Minibinder variants against the phosphatase PhoE

The target is the broad specificity phosphatase PhoE from Actinoplanes.

Target sequence, possibly one domain of the protein: MPQDPEELLADWQWRVQRQTETTQELSRRMQQVTASAESRDGDVAVTVDHAGGLSGLTLTDEAMRLAPDDLARLIMATSRRAQSRLSDEMADLVKGMFGADSATTSFVAGTYADRFPAQPSDGHEGRGR

Starting binder sequence: PSFELFKKIIRVHEAVEGTEELILLVDEEGYDAIMKNLSRISDLVAEGDPANDPEIDRLVREIEGHLAKAEEKLKARPQ

A model of the two together, with the target as the first chain:
């Protein structure tokens, strides 16, 4: 049962338009995603933007009593946890829009997970502060 | 890849997936070329090297060209 050529072209155009709208919505939602993490004692809080860049940093008075190298390591560890949470949020976003089995889900979630790997829980970060 | 390029990759993945049967109907050679380019893009993205962005962008543009060609072939089909 071959389709009428006008129907095939209209079907193509509809599919492309629907896909474009869905992809634009994904991009819009991704750009709005941020993620945050805190150190175990709450001394450091980090927020990252949709690209994983540092967009917020809060230090308590107690954080400022750390030796400089210890504070730097704590900030970096907290930043990696924030980035890992960003990856989880991106995976949830794209799964919610495209389903777990879609190629788009695999691409987006995989790219973020590769760039921002899962981090150990508190106490697994390495005790050599 | 850059976020702008990342968005282009998503767009072409979705465009191909949504129109796959129609591409095969009118341009099987174009379909094969698209699949080859998508596979190559995946490999380059996995390398994680920003120096790959120009090659990835070229591969994306080739896919866009094949999509446009398939659309033109649909327009040219007899009534």
């Amino acid at each position: 049962m071959p389709q009428d050529p006008e129907e095939l072209l209209a079907d193509w155009q509809w599919r492309v338009q629907r896909q474009t709208e869905t992809t634009q919505e994904l991009s819009r939602r991704m750009q709005q995603v941020t993620a945050s993490a805190e150190s175990r004692d709450g001394d450091v809080a980090v927020t990252v933007d949709h690209a994983g860049g540092l967009s917020g940093l809060t230090l308590t008075d107690e954080a400022m009593r750390l030796a400089p190298d210890d504070l730097a390591r704590l900030i970096m560890a907290t930043s990696r946890r924030a980035q890992s949470r960003l990856s989880d949020e991106m995976a949830d976003l794209v799964k919610g829009m495209f389903g777990a089995d879609s190629a788009t889900t695999s691409f987006v979630a995989g790219t973020y997970a590769d760039r921002f790997p899962a981090q150990p829980s508190d106490g697994h970060e390495g005790r050599g502060r | 890849p850059s976020f702008e390029l990342f968005k282009k990759i998503i767009r072409v993945h979705e465009a191909v997936e949504g129109t796959e049967e129609l591409i095969l109907l009118v341009d099987e050679e174009g379909y094969d070329a698209i699949m080859k380019n998508l596979s190559r893009i995946s490999d380059l993205v996995a390398e994680g090297d920003p120096a790959n962005d120009p090659e990835i962008d070229r591969l994306v543009r080739e896919i866009e060209g094949h999509l446009a060609k398939a659309e033109e072939k649909l327009k040219a089909r007899p009534q």

All structures and outcomes here are predicted by models, and none has been checked by experiment.

Step 1 makes F6P and L74Y in the starting binder, and computed binding goes down sharply. Binder Phe6 had rested against target Met30, Phe107, Val108, Thr111 and Tyr112, and Leu74 against target Trp12. The variant cannot be placed reliably. Proline probably disturbs helix 1 as well as removing the ring, but the two mutations' effects cannot be separated.

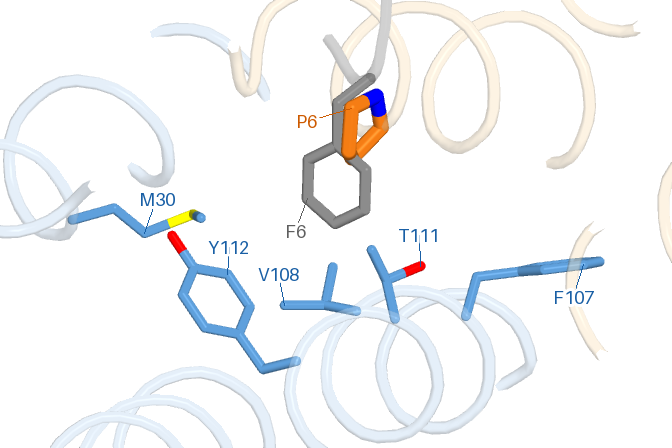
F6P beside target Met30, Phe107 and Tyr112, with the old side chain gray, the new one orange and target residues blue. In every panel, a dashed line is a polar contact in that particular model; the text follows the consensus of the predictions, so the two can differ.

Step 2 tries L74F alone, for a predicted loss. In helix 3, the larger ring trades leucine's contact with target Trp12 for target Leu8 and Leu9, while binder Arg77 slips off target Pro5. The starting binder remains the working design.

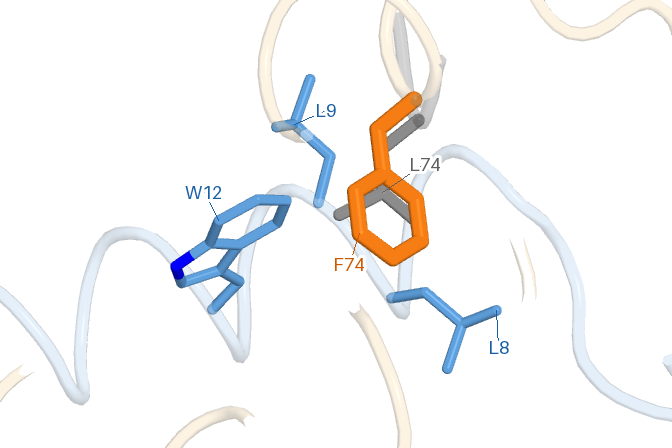
L74F with target Leu8, Leu9 and Trp12.

Step 3, A15I, brings a large predicted gain. Ala15 in binder helix 1 only grazes target Gln19, whereas isoleucine reaches target Val16. Covering this hydrophobic side chain plausibly outweighs the contact lost between binder Leu67 and target Trp12. The mutation is kept.

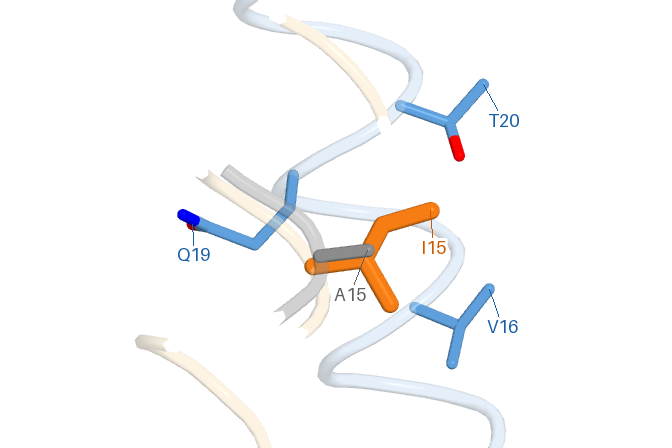
A15I with target Val16, Gln19 and Thr20.

Step 4 pairs E21D with R77L and is superior by the score. Glu21 lies against target Met1 in the working design, while the shorter aspartate forms a salt bridge with target Arg15. In the binder's tail, Leu77 settles on the nonpolar ring of target Pro5, which arginine hardly reached. Binder Leu67 also regains target Trp12. Either mutation could be responsible, and both are carried forward.

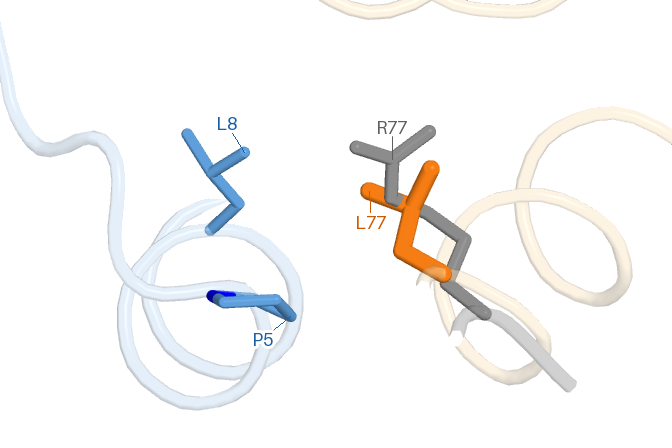
R77L near target Pro5 and Leu8.

In step 5, I10V and A70R are predicted to impair binding severely. Binder Ile10 had nestled among target Thr23, Leu26, Phe107 and Val108, and Ala70 against target Trp12. Valine may underfill the first site and arginine may crowd the second, but there is no dependable model of the complex to check.

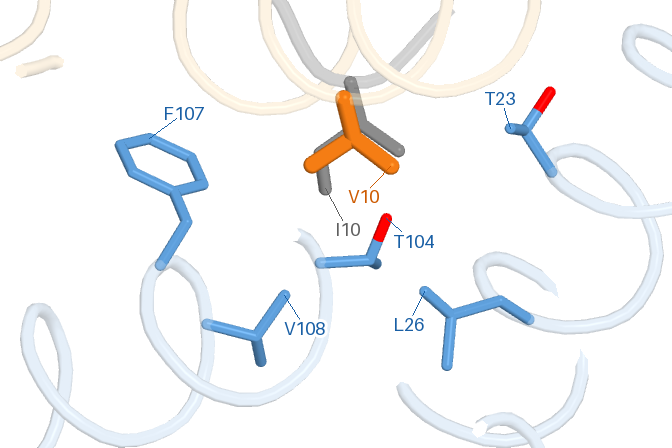
I10V among target Thr23, Leu26, Phe107 and Val108.

Step 6 returns to L74F, and this time computed binding is about level. The ring meets target Leu8 and Leu9 while keeping Trp12, which may explain the difference from step 2. The working design retains leucine.

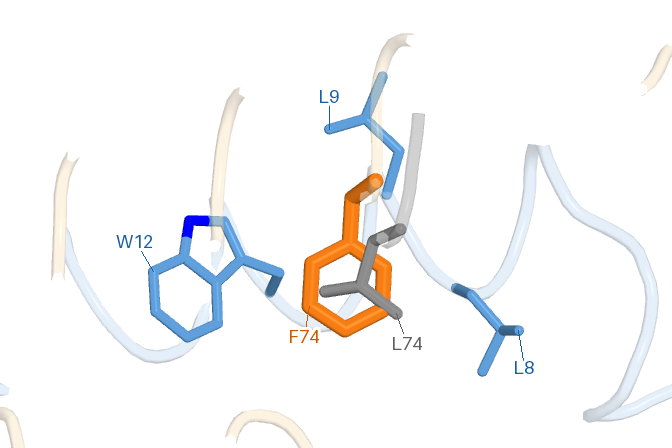
L74F beside target Leu8, Leu9 and Trp12.

Step 7, F3T, is expected to hurt. Near the start of binder helix 1, Phe3 covers target Met30, Gln31 and His50. Threonine only brushes His50 and seems too small to span this patch.

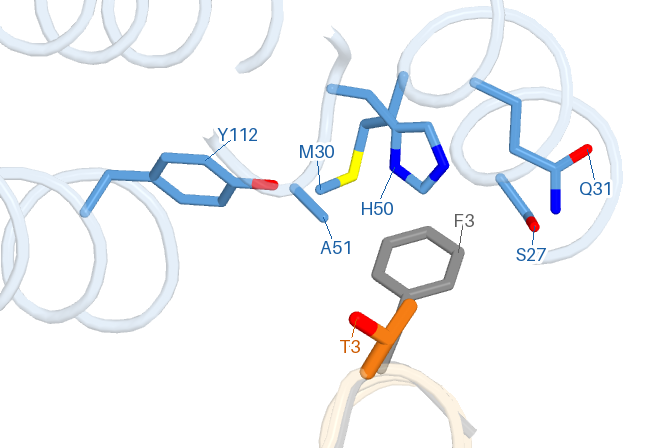
F3T with target Met30, Gln31 and His50.

Step 8 combines F6L and L22K, giving a large predicted loss. Binder Leu6 keeps target Phe107 but lets go of Met30, Val108 and Thr111. Leu22 had lain against target Trp12 and Arg15. Lysine keeps Trp12 and forms a salt bridge with target Asp11, but brings its positive charge close to that of Arg15. Poorer packing and repulsion could both contribute.

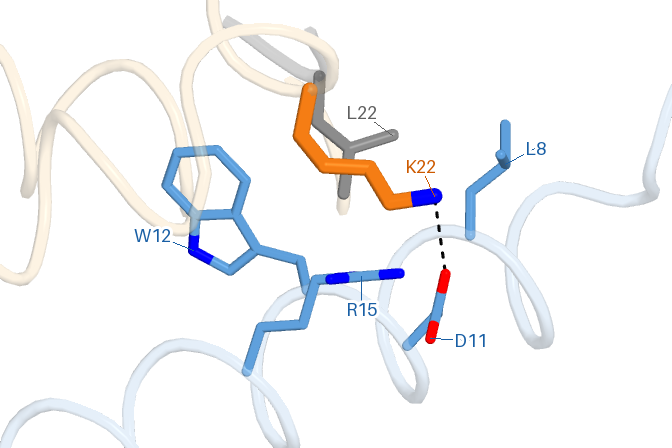
L22K among target Asp11, Trp12 and Arg15.

With T19W in step 9, computed binding goes down steeply. Tryptophan keeps threonine's contacts with target Trp12 and Arg15 and adds Asp11. However, Arg15 loses its hydrogen bond to the backbone of binder Gly18, its salt bridge to Asp21 and its contact with Leu22. The indole is probably too bulky for this spot.

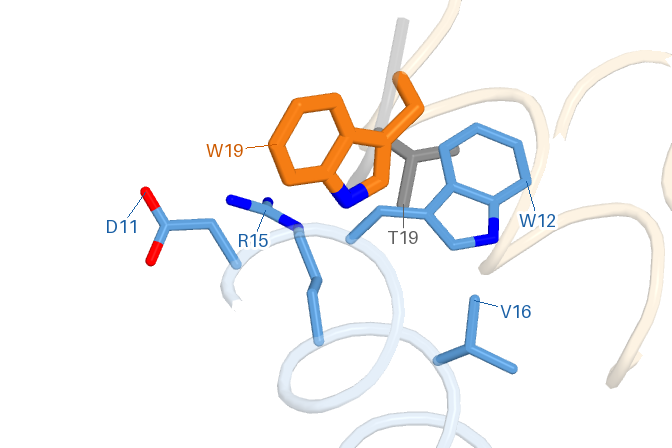
T19W beside target Asp11, Trp12 and Arg15.

Step 10 makes F6Y and L22I, with no clear predicted change. Binder Tyr6 preserves the aromatic packing, reaches target Tyr112 and hydrogen bonds to target Thr111. Ile22 holds target Trp12 and Arg15 and adds Leu8. The pair appears tolerated but is not adopted.

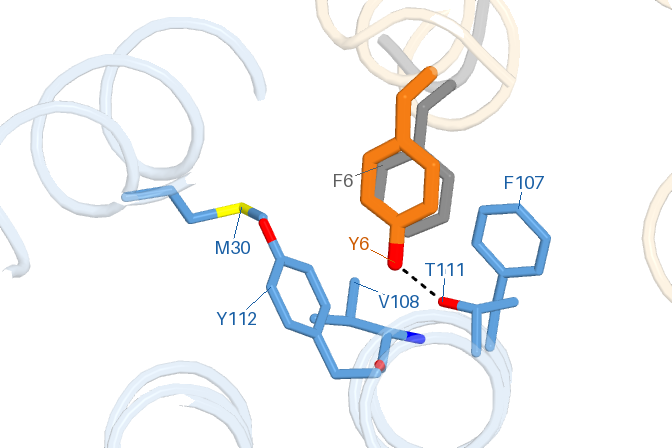
F6Y with target Met30, Phe107, Thr111 and Tyr112.

Step 11, I23L, is about equal by the score. Both isomers lean on target Trp12 from helix 1, suggesting that the position of the branch matters little here. The binder keeps Ile23.

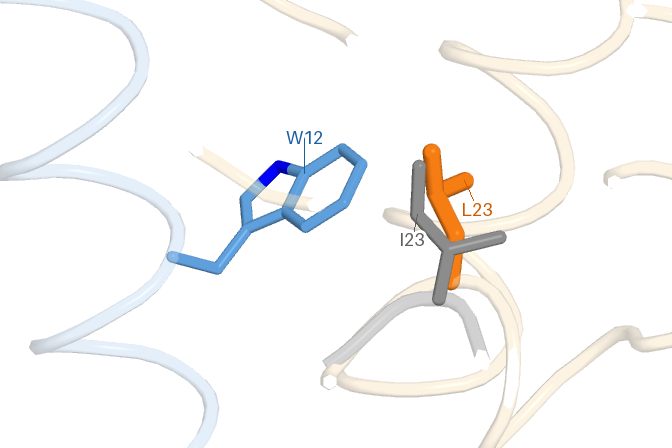
I23L next to target Trp12.

Step 12, I9Y, is far inferior by the score. Either side chain touches target Phe107 from helix 1, so the contacts do not explain the drop. A large ring with a polar tip may simply fit less well than compact isoleucine.

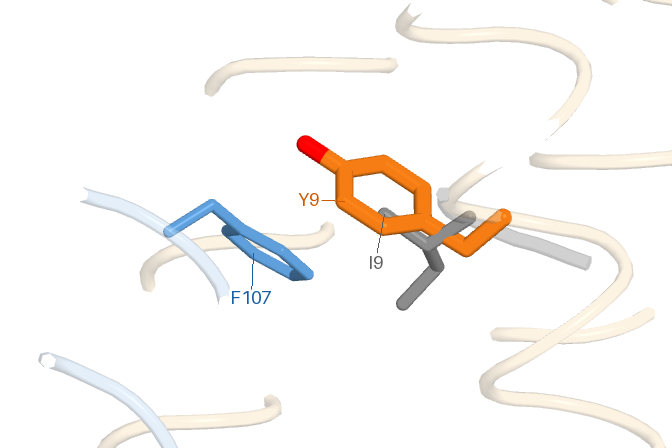
I9Y next to target Phe107.

In step 13, K75V leaves computed binding much the same and is set aside. At the end of binder helix 3, lysine and valine both contact target Leu9, which suggests that a nonpolar surface is enough and the charge contributes little.

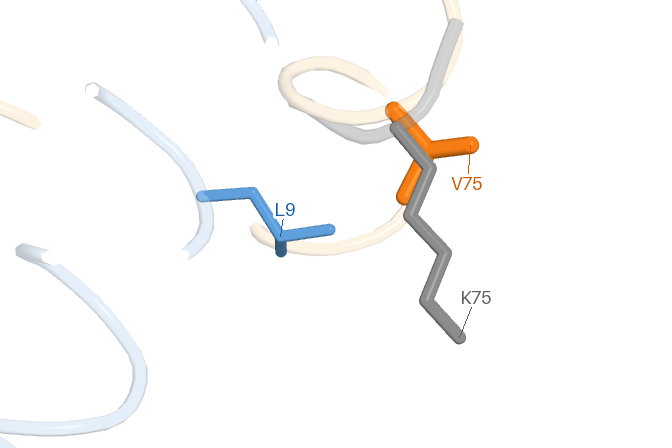
K75V beside target Leu9.

Step 14 introduces G18Y, which is expected neither to help nor to hurt. The backbone hydrogen bond to target Arg15 survives, and the new ring lies against target Gln19. Binder Glu14 loses its backbone hydrogen bond to that glutamine, perhaps cancelling the benefit. Glycine stays.

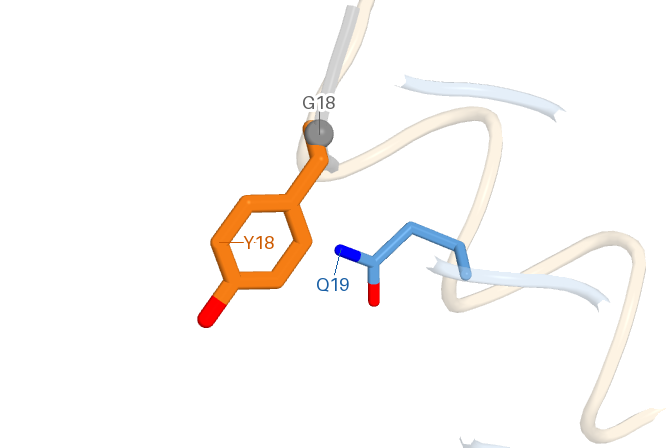
G18Y near target Gln19.

P78L, in step 15, makes little predicted difference and is not kept. Proline in the binder's tail scarcely meets target Pro5, while leucine contacts both Pro5 and Glu6. Meanwhile binder Leu67 leaves target Trp12, possibly offsetting the extra packing.

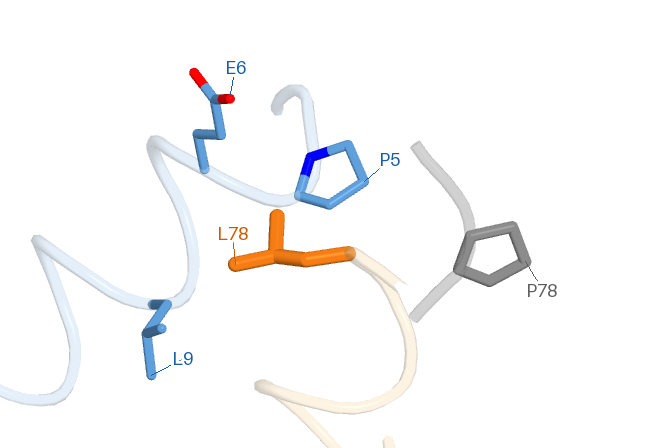
P78L near target Pro5 and Glu6, with the old binder overlaid on the new pose.

Step 16 tests K7R, and computed binding holds steady. Arginine keeps lysine's charge and its contact with target Ser27, and adds a hydrogen bond to that serine. Such a bond may yield little when water can supply the same. The working design keeps Lys7.

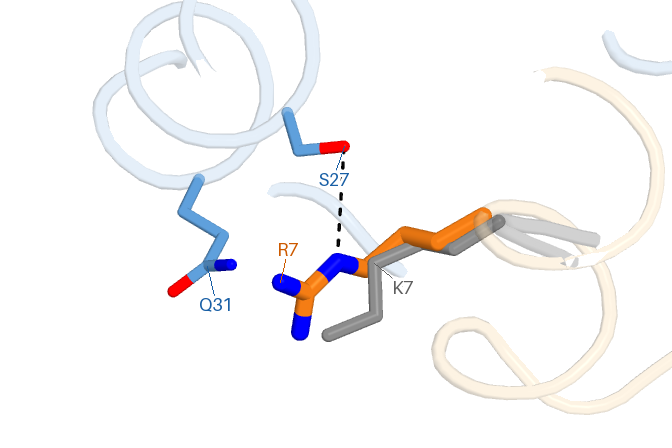
K7R with target Ser27 and Gln31.

Step 17 makes E14A, and computed binding goes up. Glutamate in helix 1 had touched target Thr23 and Phe98 and hydrogen bonded to target Thr104. Alanine gives up both threonines, keeps Phe98 and the backbone hydrogen bond to target Gln19, and now rests against that glutamine too. Nearby, binder His13 gains target Phe107, Ile10 trades target Leu26 and Phe107 for Met30, and Phe6 trades target Val108 for Tyr112. Removing a charge beside a hydrophobic surface may be worth more than the lost hydrogen bond. Ala14 joins the working design.

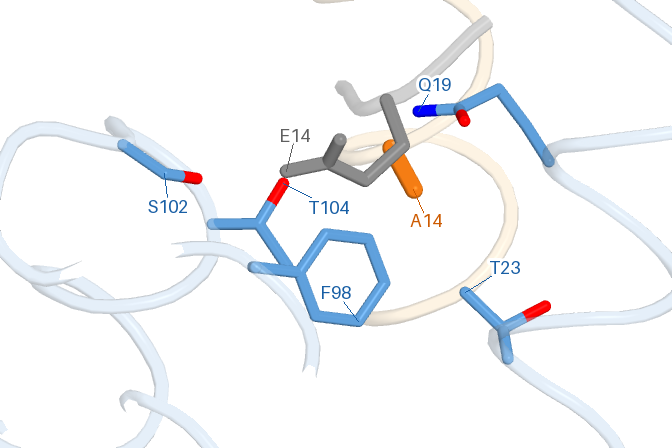
E14A among target Gln19, Thr23, Phe98 and Thr104.

Step 18, L22V, is predicted to impair binding greatly. Valine still touches target Trp12 but no longer reaches Arg15, and binder Phe6 loses target Met30. Since isoleucine was tolerated in step 10, the likelier cause is valine's smaller size rather than its branching.

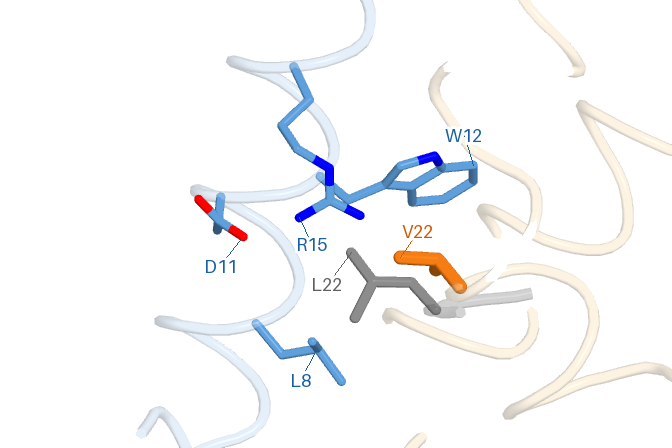
L22V beside target Trp12 and Arg15.

Step 19 couples T19I with D21W, and the result is roughly even by the score. Binder Ile19 keeps target Trp12 and Arg15 and adds Val16, while Trp21 exchanges the salt bridge for target Pro2 and Leu8. Binder Gly18 and Leu22 also release Arg15, but new packing by Leu22 and Leu74 around target Leu8 may compensate. The same Arg15 contacts vanish in step 9, so their loss alone need not be decisive. Neither mutation is retained.

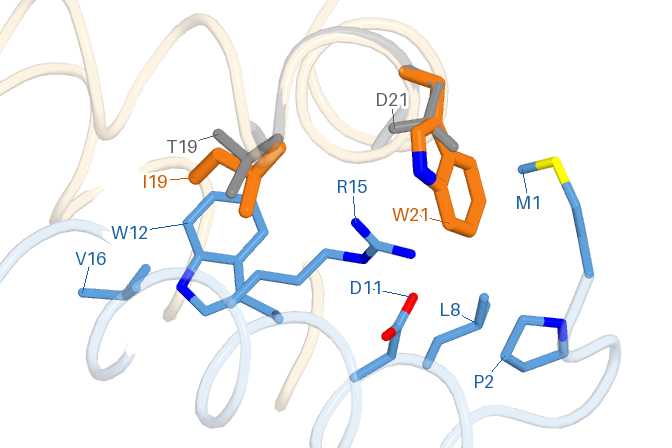
T19I and D21W with target Pro2, Leu8, Trp12, Arg15 and Val16.

The best design overall carries E14A, A15I, E21D and R77L. It is far superior to the start by the score, and its interface is modelled with confidence.

Final binder sequence: PSFELFKKIIRVHAIVEGTEDLILLVDEEGYDAIMKNLSRISDLVAEGDPANDPEIDRLVREIEGHLAKAEEKLKALPQ

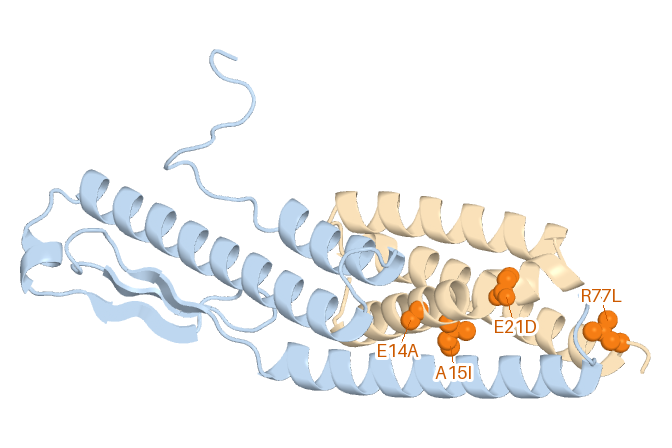
The final complex, with the target pale blue, the binder pale orange and side chains that differ from the start as orange spheres.

The predictions favor a binder that lays closely fitted, mostly hydrophobic side chains along helix 1. At one end, binder Phe3, an aromatic ring at position 6, Ile9 and Ile10 cover the target surface around Met30 and Phe107, although positions 6 and 10 were varied only alongside other mutations. In the middle, small, uncharged Ala14 suits target Phe98, and the larger Ile15 reaches target Val16. Binder Glu17, never varied, hydrogen bonds to target Ser102 and Thr104.

Further along, binder Thr19, Leu22 and Ile23 join helix 3 residues, including Ala70 and Leu74, around target Trp12, with position 22 apparently needing a leucine-sized hydrophobic side chain. Binder Asp21 against target Arg15 and Leu77 against target Pro5 are favored as a pair. The predictions argue against shrinking binder positions 3 or 22 and against bulky rings at 9 or 19. With less certainty, they also disfavor proline or leucine at 6, valine at 10, and positive charges at 22 or 70. Extra contacts from positions 7, 18 and 78 bring no clear predicted gain.